The target is an FKBP-type peptidyl-prolyl cis-trans isomerase from Methanosarcina.

Target sequence: MECGKEKKKILKIAPEEAYGEYKDYLVQKIPLLRLELSEPPEAGERIITPGGKEVKVLDSTETCAILDFNHELAGKTLILEIKLVSIVSKPEI

Starting antibody Fv, with the heavy chain (HC) and light chain (LC) each numbered sequentially: VH: EVQLVESGGGLVQPGGSLRLSCAASGYTLSSYGTNWVRQAPGKGLEWMGWIGGRGDGTIYADSVKGRFTFSLDTSKSTAYLQMNSLRAEDTAVYYCARDDLFESRFYWGQGTLVTVSS VL: DIQMTQSPSSLSASVGDRVTITCKASQNIDYKLAWYQQKPGKAPKALIYSATNLESGVPYRFSGSGSGTDFTLTISSLQPEDFATYYCQQLFSDPITFGQGTKVEIK

This is the structural model for those sequences.
């Protein structure tokens, strides 16, 4: 363990060092026709867009979906609890 | 390395027909929409429409609706633009372009020239 | 339909000048705007996507700003290879529309 004692350390990671800031331009209104969908998806649903990207539906109208392309953790500060358990040799290369 | 290569342009008489091809590589054609844009000599860019990668949807600009038809052959990774009842004002460089629903811009081909003249 | 109005229609500038081109949308288009450079006989080349993001491989002297209705493309220090026509494009709603273009001439 660390110096013969087990210790815990709390680490805060700001968004710019983790998953990045939440970006407003990644919230996008897309016509259902362009999504190749015949019916509005439900708010809160996750869908796969053309191109294979999984996104969250924030809202829908009769003709459009409002999609959030941000990472789920974008704009969030991560709080990590780190505990040294053991130390092993790293292989070279 | 998204690439689109248009072909099939040339000289055609008014009232004639021509089919343009758009060979796509570096991406799966069926996964993205394909747009068609033209540019008359010395003029700006005019969007003519879109076809969805699954072939389920099309949008045509009013200037070409009823005369132009978009189609796909996904087994050949190729989009097609069928142009009928051509007019002198259809003279332009014709581009195909892949859209991106995530990042707002087109990926463009190099263009192919269509000249409609007697 | 959304009309995109570019200003100016043309300009002349010297190497090293700061060049600013504006694009105004007839209604809110959020961030759904692209900037393209087009040289004679060539296809448009993307410079900026989603209003503010520099396309990969584009020199850092190019930048985009704005959202909503008012957008700007800036060239911080004009180079000889920047002689071209520049277009904005809205991708907010169909029909997709372009600005009328801005021709940049190098003195």
């Amino acid at each position: 363990m660390e110096c013969g004692k087990e210790k815990k350390k709390i680490l805060k990671i700001a968004p710019e060092e983790a998953y990045g800031e939440y970006k407003d331009y990644l919230v996008q209104k897309i016509p259902l026709l362009r999504l190749e969908l015949s019916e509005p998806p439900e708010a809160g649903e996750r869908i796969i867009t053309p191109g294979g990207k999984e996104v969250k539906v924030l809202d829908s109208t009769e003709t459009c979906a409002i999609l959030d392309f941000n990472h789920e953790l974008a704009g969030k500060t991560l709080i990590l609890e780190i505990k040294l358990v053991s130390i092993v040799s790293k292989p070279e290369i | 390395e998204v690439q689109l290569v248009e072909s099939g342009g040339g000289l055609v008489q008014p009232g004639g027909s021509l089919r343009l091809s758009c060979a796509a590589s570096g991406y799966t054609l069926s996964s993205y929409g394909t747009n068609w844009v033209r540019q008359a000599p010395g003029k700006g860019l005019e969007w003519m429409g879109w076809i969805g990668g699954r072939g389920d949807g099309t949008i045509y600009a009013d200037s070409v609706k009823g005369r132009f038809t978009f189609s796909l052959d996904t087994s050949k990774s190729t989009a097609y633009l069928q142009m009928n009842s051509l007019r002198a004002e259809d003279t332009a460089v014709y581009y195909c372009a892949r859209d991106d629903l995530f990042e707002s811009r087109f990926y463009w081909g190099q263009g192919t020239l269509v000249t409609v003249s007697s | 339909d959304i009309q995109m109005t570019q200003s100016p229609s043309s300009l002349s500038a010297s190497v090293g000048d700061r060049v600013t081109i504006t694009c105004k949308a007839s209604q809110n288009i959020d961030y759904k705007l692209a900037w393209y450079q087009q040289k004679p006989g060539k296809a448009p080349k993307a410079l900026i996507y989603s209003a503010t993001n520099l396309e990969s491989g584009v020199p850092y002297r190019f930048s985009g700003s704005g959202s909503g209705t008012d957008f700007t493309l800036t060239i911080s220090s004009l180079q000889p290879e920047d002689f071209a026509t520049y277009y904005c494009q809205q991708l907010f709603s169909d029909p997709i529309t372009f600005g009328q273009g801005t021709k940049v001439e190098i003195k």

All structures and binding outcomes here are computer predictions, not measurements.

## Trial 1: HC D99R, LC K32R

The predicted effect of HC D99R with LC K32R on affinity is strongly detrimental. In the starting design, HC D99 in CDR-H3 forms a salt bridge with target R34. LC K32 in CDR-L1 lies against target Q28 and hydrogen bonds to it and to the backbone of target K29.

The variant cannot be placed reliably on the target, so its contacts are unknown. The likelier culprit is HC D99R, which would put a positive charge where the target's arginine had a negative partner, but the substitutions are not tested apart. The starting design remains the working design.

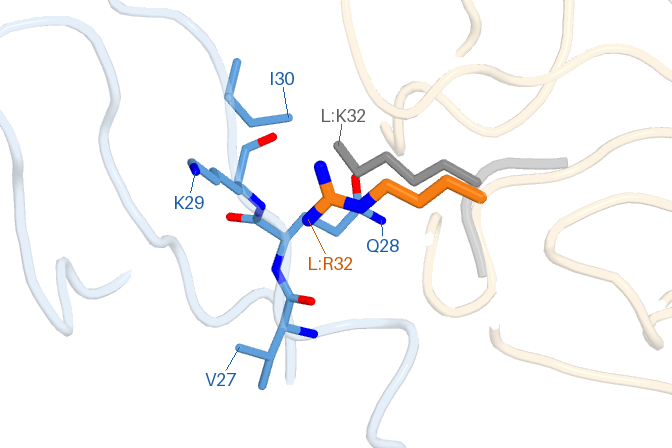
LC K32R with the variant laid onto the earlier design's pose, showing the old side chain in gray, the new one in orange and target V27, Q28, K29 and I30 in blue. The close-ups each come from a single predicted structure, whose polar contacts are dashed; a bond that most other predictions lack is treated as absent in the text.

## Trial 2: HC N35D/F102W, LC K32T/I96Q

Putting HC N35D and F102W and LC K32T and I96Q into the binder weakens predicted binding. HC D35 in CDR-H1 turns a marginal contact with target R34 into a salt bridge. In CDR-H3, HC F102 rests on target L26, K53 and F69, whereas the larger tryptophan keeps F69 and reaches a mostly hydrophobic patch including L35, I47, V55 and L67.

On the other side, the short LC T32 loses the lysine's hold on target Q28 and K29, and HC S31 loses its backbone hydrogen bond with target G51. LC position 96 only grazes target R34 either way. The losses may outweigh the attractive new contacts, and none of these substitutions is kept.

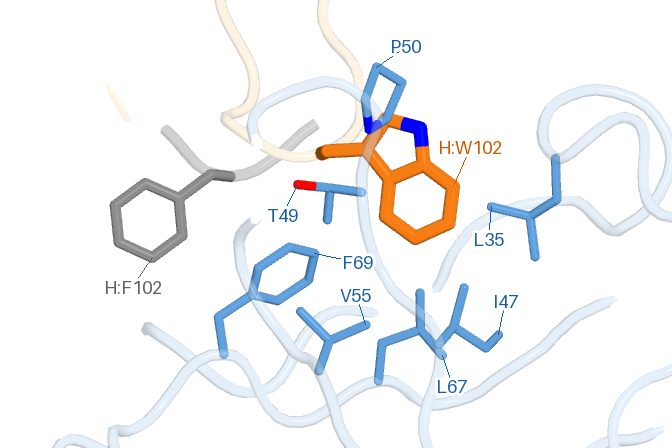
HC F102W with target L35, I47, T49, P50, V55, L67 and F69.

## Trial 3: HC S31L/W50Y/D99Q, LC N53I

Next to the working design, the variant with HC S31L, W50Y and D99Q and LC N53I is predicted to bind far worse. It has no dependable pose, so only the old contacts offer clues. HC S31 bonds backbone to backbone with target G51, HC W50 in CDR-H2 covers target L33 and R34, and LC N53 has no consistent partner.

Tyrosine offers less packing surface than tryptophan, and glutamine cannot reproduce the salt bridge of HC D99. Both could loosen the grip on target R34. The variant is dropped.

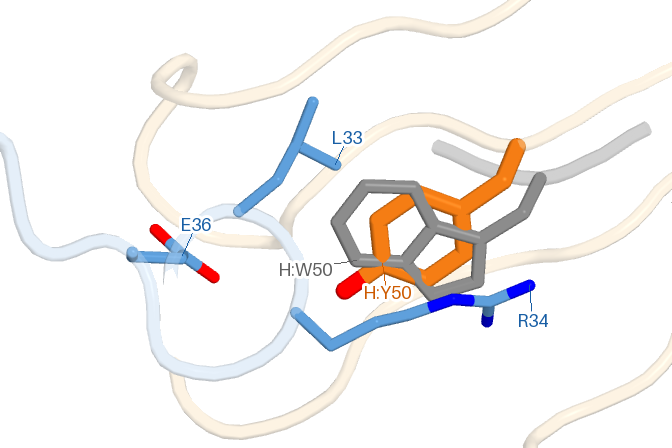
HC W50Y with target L33, R34 and E36.

## Trial 4: HC G57A/F102I

With HC G57A and F102I, predicted binding improves. HC G57 in CDR-H2 hardly reaches target L33, and alanine adds a methyl group that settles against that leucine. HC I102 gives up the phenylalanine's contact with target L26, keeps K53 and F69, and hydrogen bonds through its backbone to Q28.

Nearby, HC L101 trades target P50 for T49, while HC Y32 loses target G51 and HC R54 loses its backbone bond to target E36. Closer nonpolar packing and a better-seated CDR-H3 are both plausible causes. Both substitutions enter the working design.

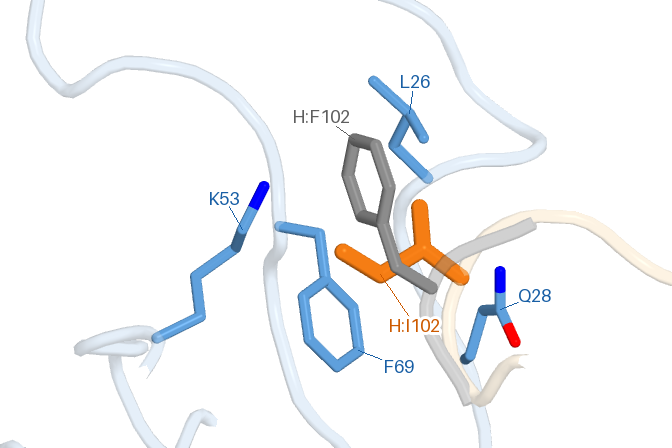
HC F102I with target L26, Q28, K53 and F69.

## Trial 5: LC K32Q

If LC K32Q is made, the binder is expected to bind better. Glutamine still rests against target Q28, though it lacks the lysine's bond to the backbone of target K29. HC L101 gains a backbone hydrogen bond to target Q28 and leaves T49, LC F92 meets target K29, and LC N53 loses a hydrogen bond to target Y25.

This lone substitution earns the credit and is carried forward. Removing a positive charge near target K29 may help, but neutrality is probably not enough, since the shorter threonine in trial 2 loses contact.

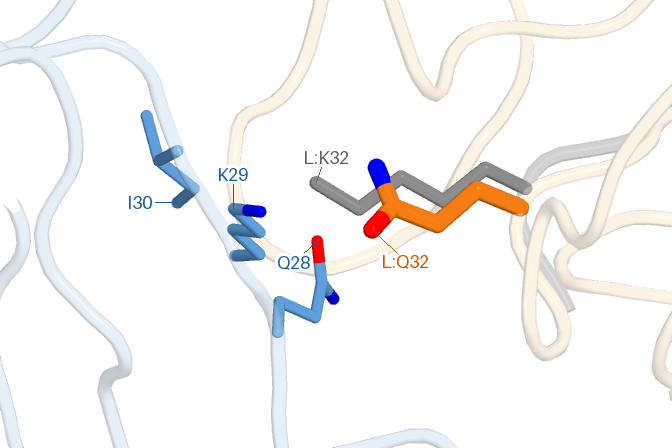
LC K32Q with target Q28, K29 and I30.

## Trial 6: HC G53N/T58G/I102V, LC D94N

From what the model says, combining HC G53N, T58G and I102V with LC D94N likely diminishes binding greatly. No trustworthy complex emerges. In the working design, the backbone of HC G53 bonds to target E36, HC T58 skims target L33, HC I102 sits on target K53 and F69, and LC D94 in CDR-L3 forms a salt bridge with target R34.

LC N94 removes that charge, valine shortens a packing side chain, and moving glycines around could reshape CDR-H2. Any of these may contribute, and the working design stands.

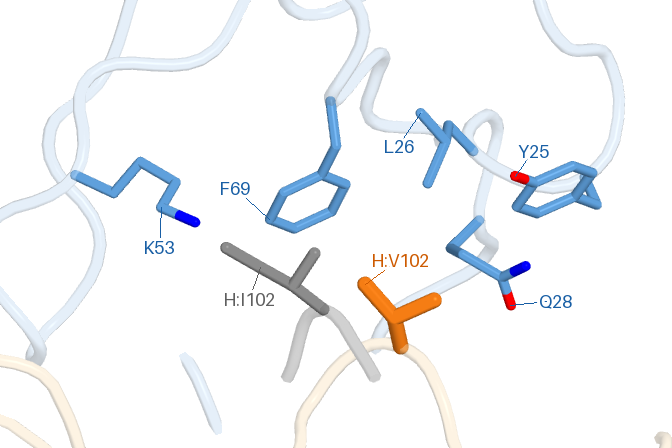
HC I102V with target Y25, L26, Q28, K53 and F69.

## Trial 7: LC F92Y

For LC F92Y, essentially no effect on affinity is expected. Either ring at this CDR-L3 position lies against target K29, and in the variant LC Q32 picks up a hydrogen bond to that lysine's backbone. The added hydroxyl seems tolerated without being useful, and the substitution is not adopted here.

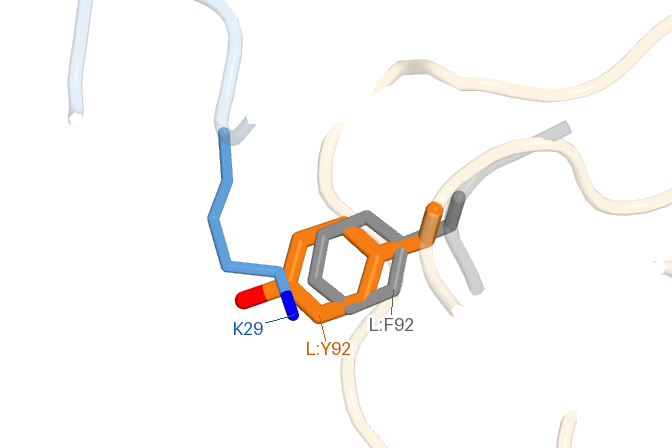
LC F92Y with target K29.

## Trial 8: HC G52K/R54K/I59W, LC Q32L

Introducing HC G52K, R54K and I59W with LC Q32L sharply weakens modelled binding, leaving no credible pose. Beforehand, HC G52 sits at the edge of target E36, HC R54 forms a salt bridge with that glutamate, HC I59 leans on target L33, and LC Q32 contacts target Q28.

Lysine in place of glycine and tryptophan in place of isoleucine may overcrowd CDR-H2, while LC L32 puts a nonpolar group beside a polar amide. These possibilities cannot be separated, and nothing is kept.

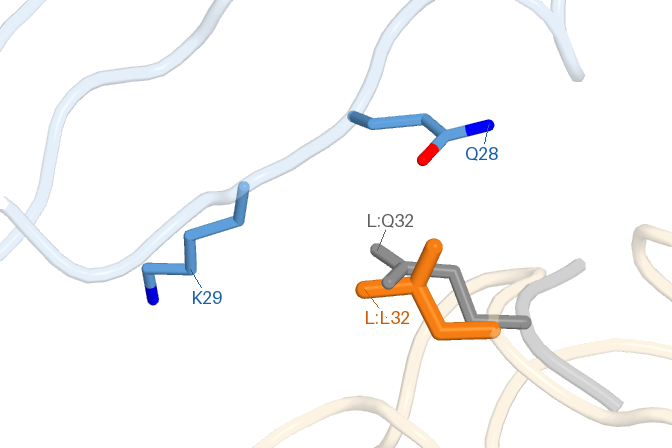
LC Q32L with target Q28 and K29.

## Trial 9: HC G55T, LC T52I

Compared with the working design, the variant with HC G55T and LC T52I is predicted to bind about equally well. Neither original residue has a stable target contact. Now HC T55 nestles against target E36, hydrogen bonding through backbone and side chain, and LC I52 in CDR-L2 lies against target Y25.

However, HC R54 exchanges its salt bridge for backbone-mediated hydrogen bonds with target L35 and E36, and LC Q32 comes off target Q28. Gains and losses may cancel. The working design is unchanged.

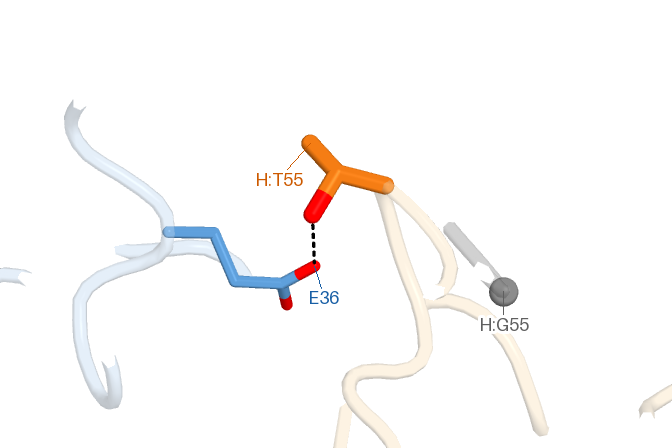
HC G55T with target E36, the old binder laid onto the new pose.

## Trial 10: HC S31P, LC Y49A/D94N/I96V

With HC S31P and LC Y49A, D94N and I96V, computed binding weakens. The proline fits against target P50 and G51, and neighboring HC Y32 gains contacts with target T49 and P50. But LC N94 loses the salt bridge to target R34 and only brushes P31. The smaller LC A49, in the framework, and LC V96 give up faint contacts with target Y25 and R34, respectively.

The backbone bonds from HC L101 and I102 to target Q28 also disappear. The extra packing apparently cannot make up for these polar losses, and the variant is set aside.

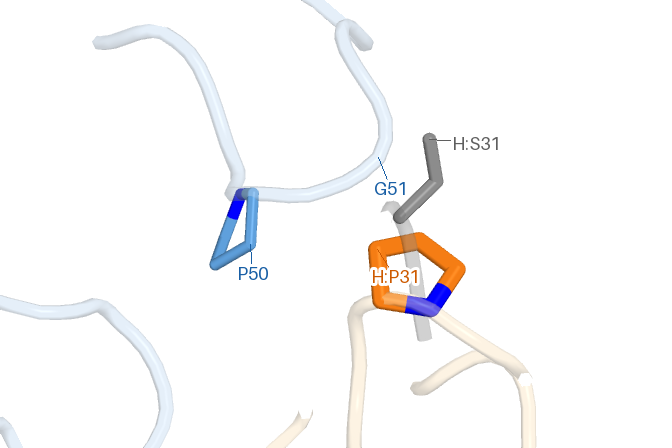
HC S31P with target P50 and G51.

## Trial 11: HC T58D/D99Q, LC Y31T/Y49H

If HC T58D and D99Q and LC Y31T and Y49H are made, the binder is expected to bind far worse. HC Q99 still hydrogen bonds to target R34, but the charge pairing is gone. The ring of LC Y31 spans target D24 and Y25, whereas threonine scarcely reaches Y25. LC H49 gains packing on target Y25, and HC position 58 stays at the fringe of target L33.

Every variant replacing HC D99 fares far worse, which suggests its charge matters, although it is never changed alone. Losing the LC Y31 ring may add to the cost. The working design stays.

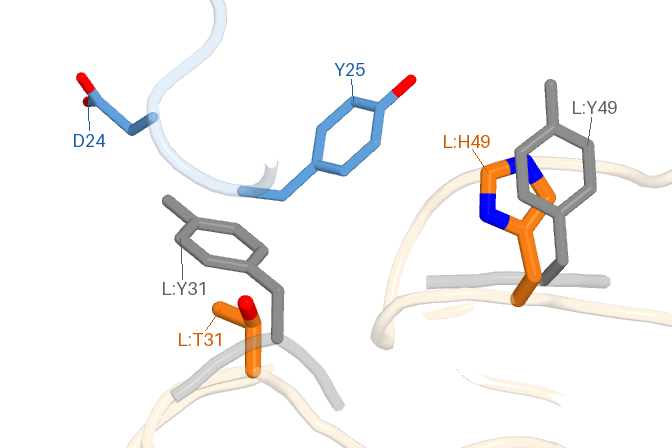
LC Y31T and Y49H with target D24 and Y25.

## Trial 12: HC R54N, LC S50Q

According to the model, HC R54N with LC S50Q likely diminishes binding. HC N54 stays against target E36, with a hydrogen bond replacing the salt bridge. LC Q50 in CDR-L2 keeps the serine's packing on target Y25 and adds a bond to its backbone.

The lost charge pair is a tempting explanation, but asparagine also has less nonpolar length than arginine, and the larger glutamine may carry its own cost. The contacts do not settle it, and neither substitution is kept.

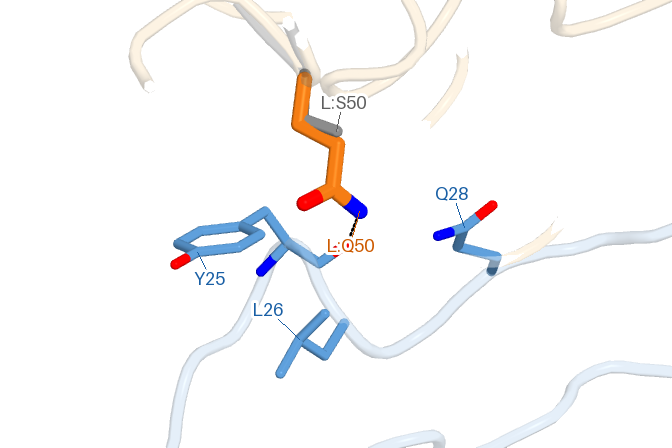
LC S50Q with target Y25, L26 and Q28.

## Trial 13: HC L29I

The expected effect of HC L29I on affinity is negligible. Neither residue at this CDR-H1 position makes lasting contact with the target, and exchanging similar hydrophobic side chains probably leaves the loop much as it is. The working design keeps leucine.

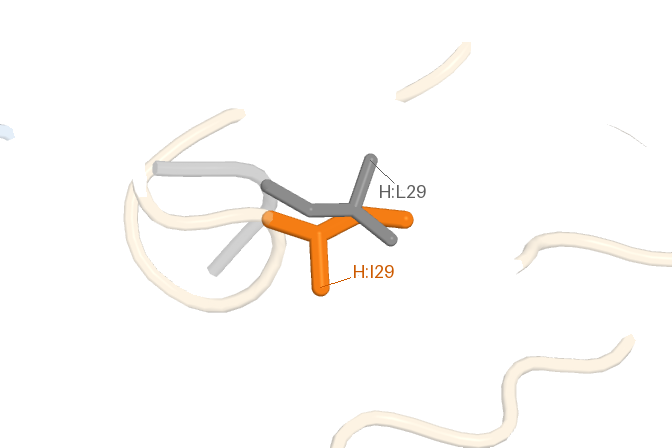
HC L29I, with no target residue close enough to be drawn.

## Trial 14: HC S104N, LC T52I/F92Y/S93D

Adding HC S104N and LC T52I, F92Y and S93D to the binder strengthens predicted binding. HC S104 in CDR-H3 only just reaches target Q28, while the longer asparagine hydrogen bonds to it. Two previously idle positions join in: LC I52 rests on target Y25, and LC D93 forms a salt bridge with target K29. LC Y92 keeps its ring against that lysine and adds a backbone hydrogen bond to it.

LC Q32 also gains hydrogen bonds to target Q28 and the K29 backbone, and LC N53 to target Y25, though HC L101 loses its bond to target Q28. LC F92Y and T52I bring no gain in their earlier settings, so the benefit may come from the other two or from the combination. All four enter the working design.

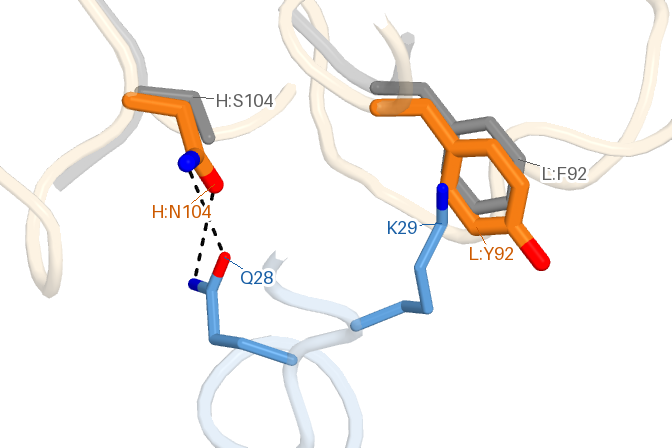
LC F92Y and HC S104N with target Q28 and K29.

## Trial 15: HC R54L, LC Y92I

Next to the working design, the variant with HC R54L and LC Y92I is predicted to bind about as well. HC L54 still lies against target E36 and LC I92 against target K29. Gone are the salt bridge to E36, the backbone bond from LC position 92 and the salt bridge from LC D93.

These polar contacts therefore look dispensable while the packing remains, which also argues against blaming trial 12 on charge alone. The working design is retained.

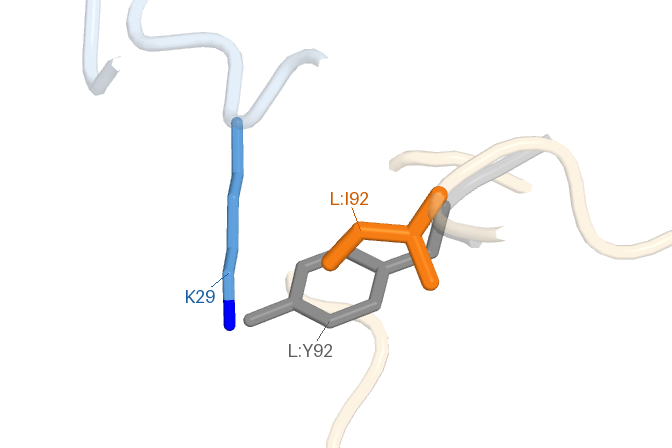
LC Y92I with target K29.

## The final design and the target's preferences

The best design comes from trial 14 and carries HC G57A, F102I and S104N with LC K32Q, T52I, F92Y and S93D. It is predicted to bind far better than the starting design, and its interface is modelled with confidence.

Final sequence: VH: EVQLVESGGGLVQPGGSLRLSCAASGYTLSSYGTNWVRQAPGKGLEWMGWIGGRGDATIYADSVKGRFTFSLDTSKSTAYLQMNSLRAEDTAVYYCARDDLIENRFYWGQGTLVTVSS VL: DIQMTQSPSSLSASVGDRVTITCKASQNIDYQLAWYQQKPGKAPKALIYSAINLESGVPYRFSGSGSGTDFTLTISSLQPEDFATYYCQQLYDDPITFGQGTKVEIK

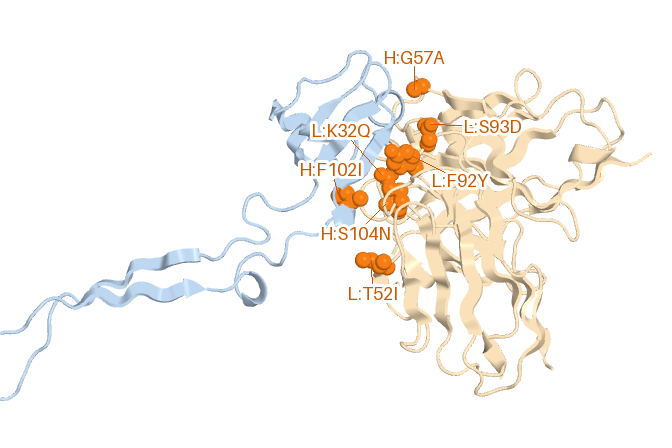
The whole final complex, with the target in pale blue, the binder in pale orange and the side chains that differ from the start as orange spheres.

The predictions most consistently favor acidic side chains at HC 99 and LC 94 facing target R34, with HC W50 and LC I96 packed alongside. Target L33 next door suits the nonpolar surfaces of HC W50, A57 and I59. In CDR-H3, they favor aliphatic residues, with HC L101 on target I30 and HC I102 on target K53 and F69.

Around target Q28, they favor neutral amides long enough to reach it: glutamine at LC 32, the only gain traced to a single substitution, and asparagine at HC 104. Target Y25 is covered by the aromatic LC Y31 and by CDR-L2. There is more freedom at LC 92, where phenylalanine, tyrosine or isoleucine can lie against target K29, and at HC 54, where arginine or leucine can lie against target E36.

The predictions argue against neutralizing or reversing the charges facing target R34 and, less certainly, against crowding CDR-H2 or shrinking LC Y31. All of these warnings rest on combined substitutions. Extra contacts near target P50 or E36 bring no predicted gain in the variants that give up contacts with target Q28.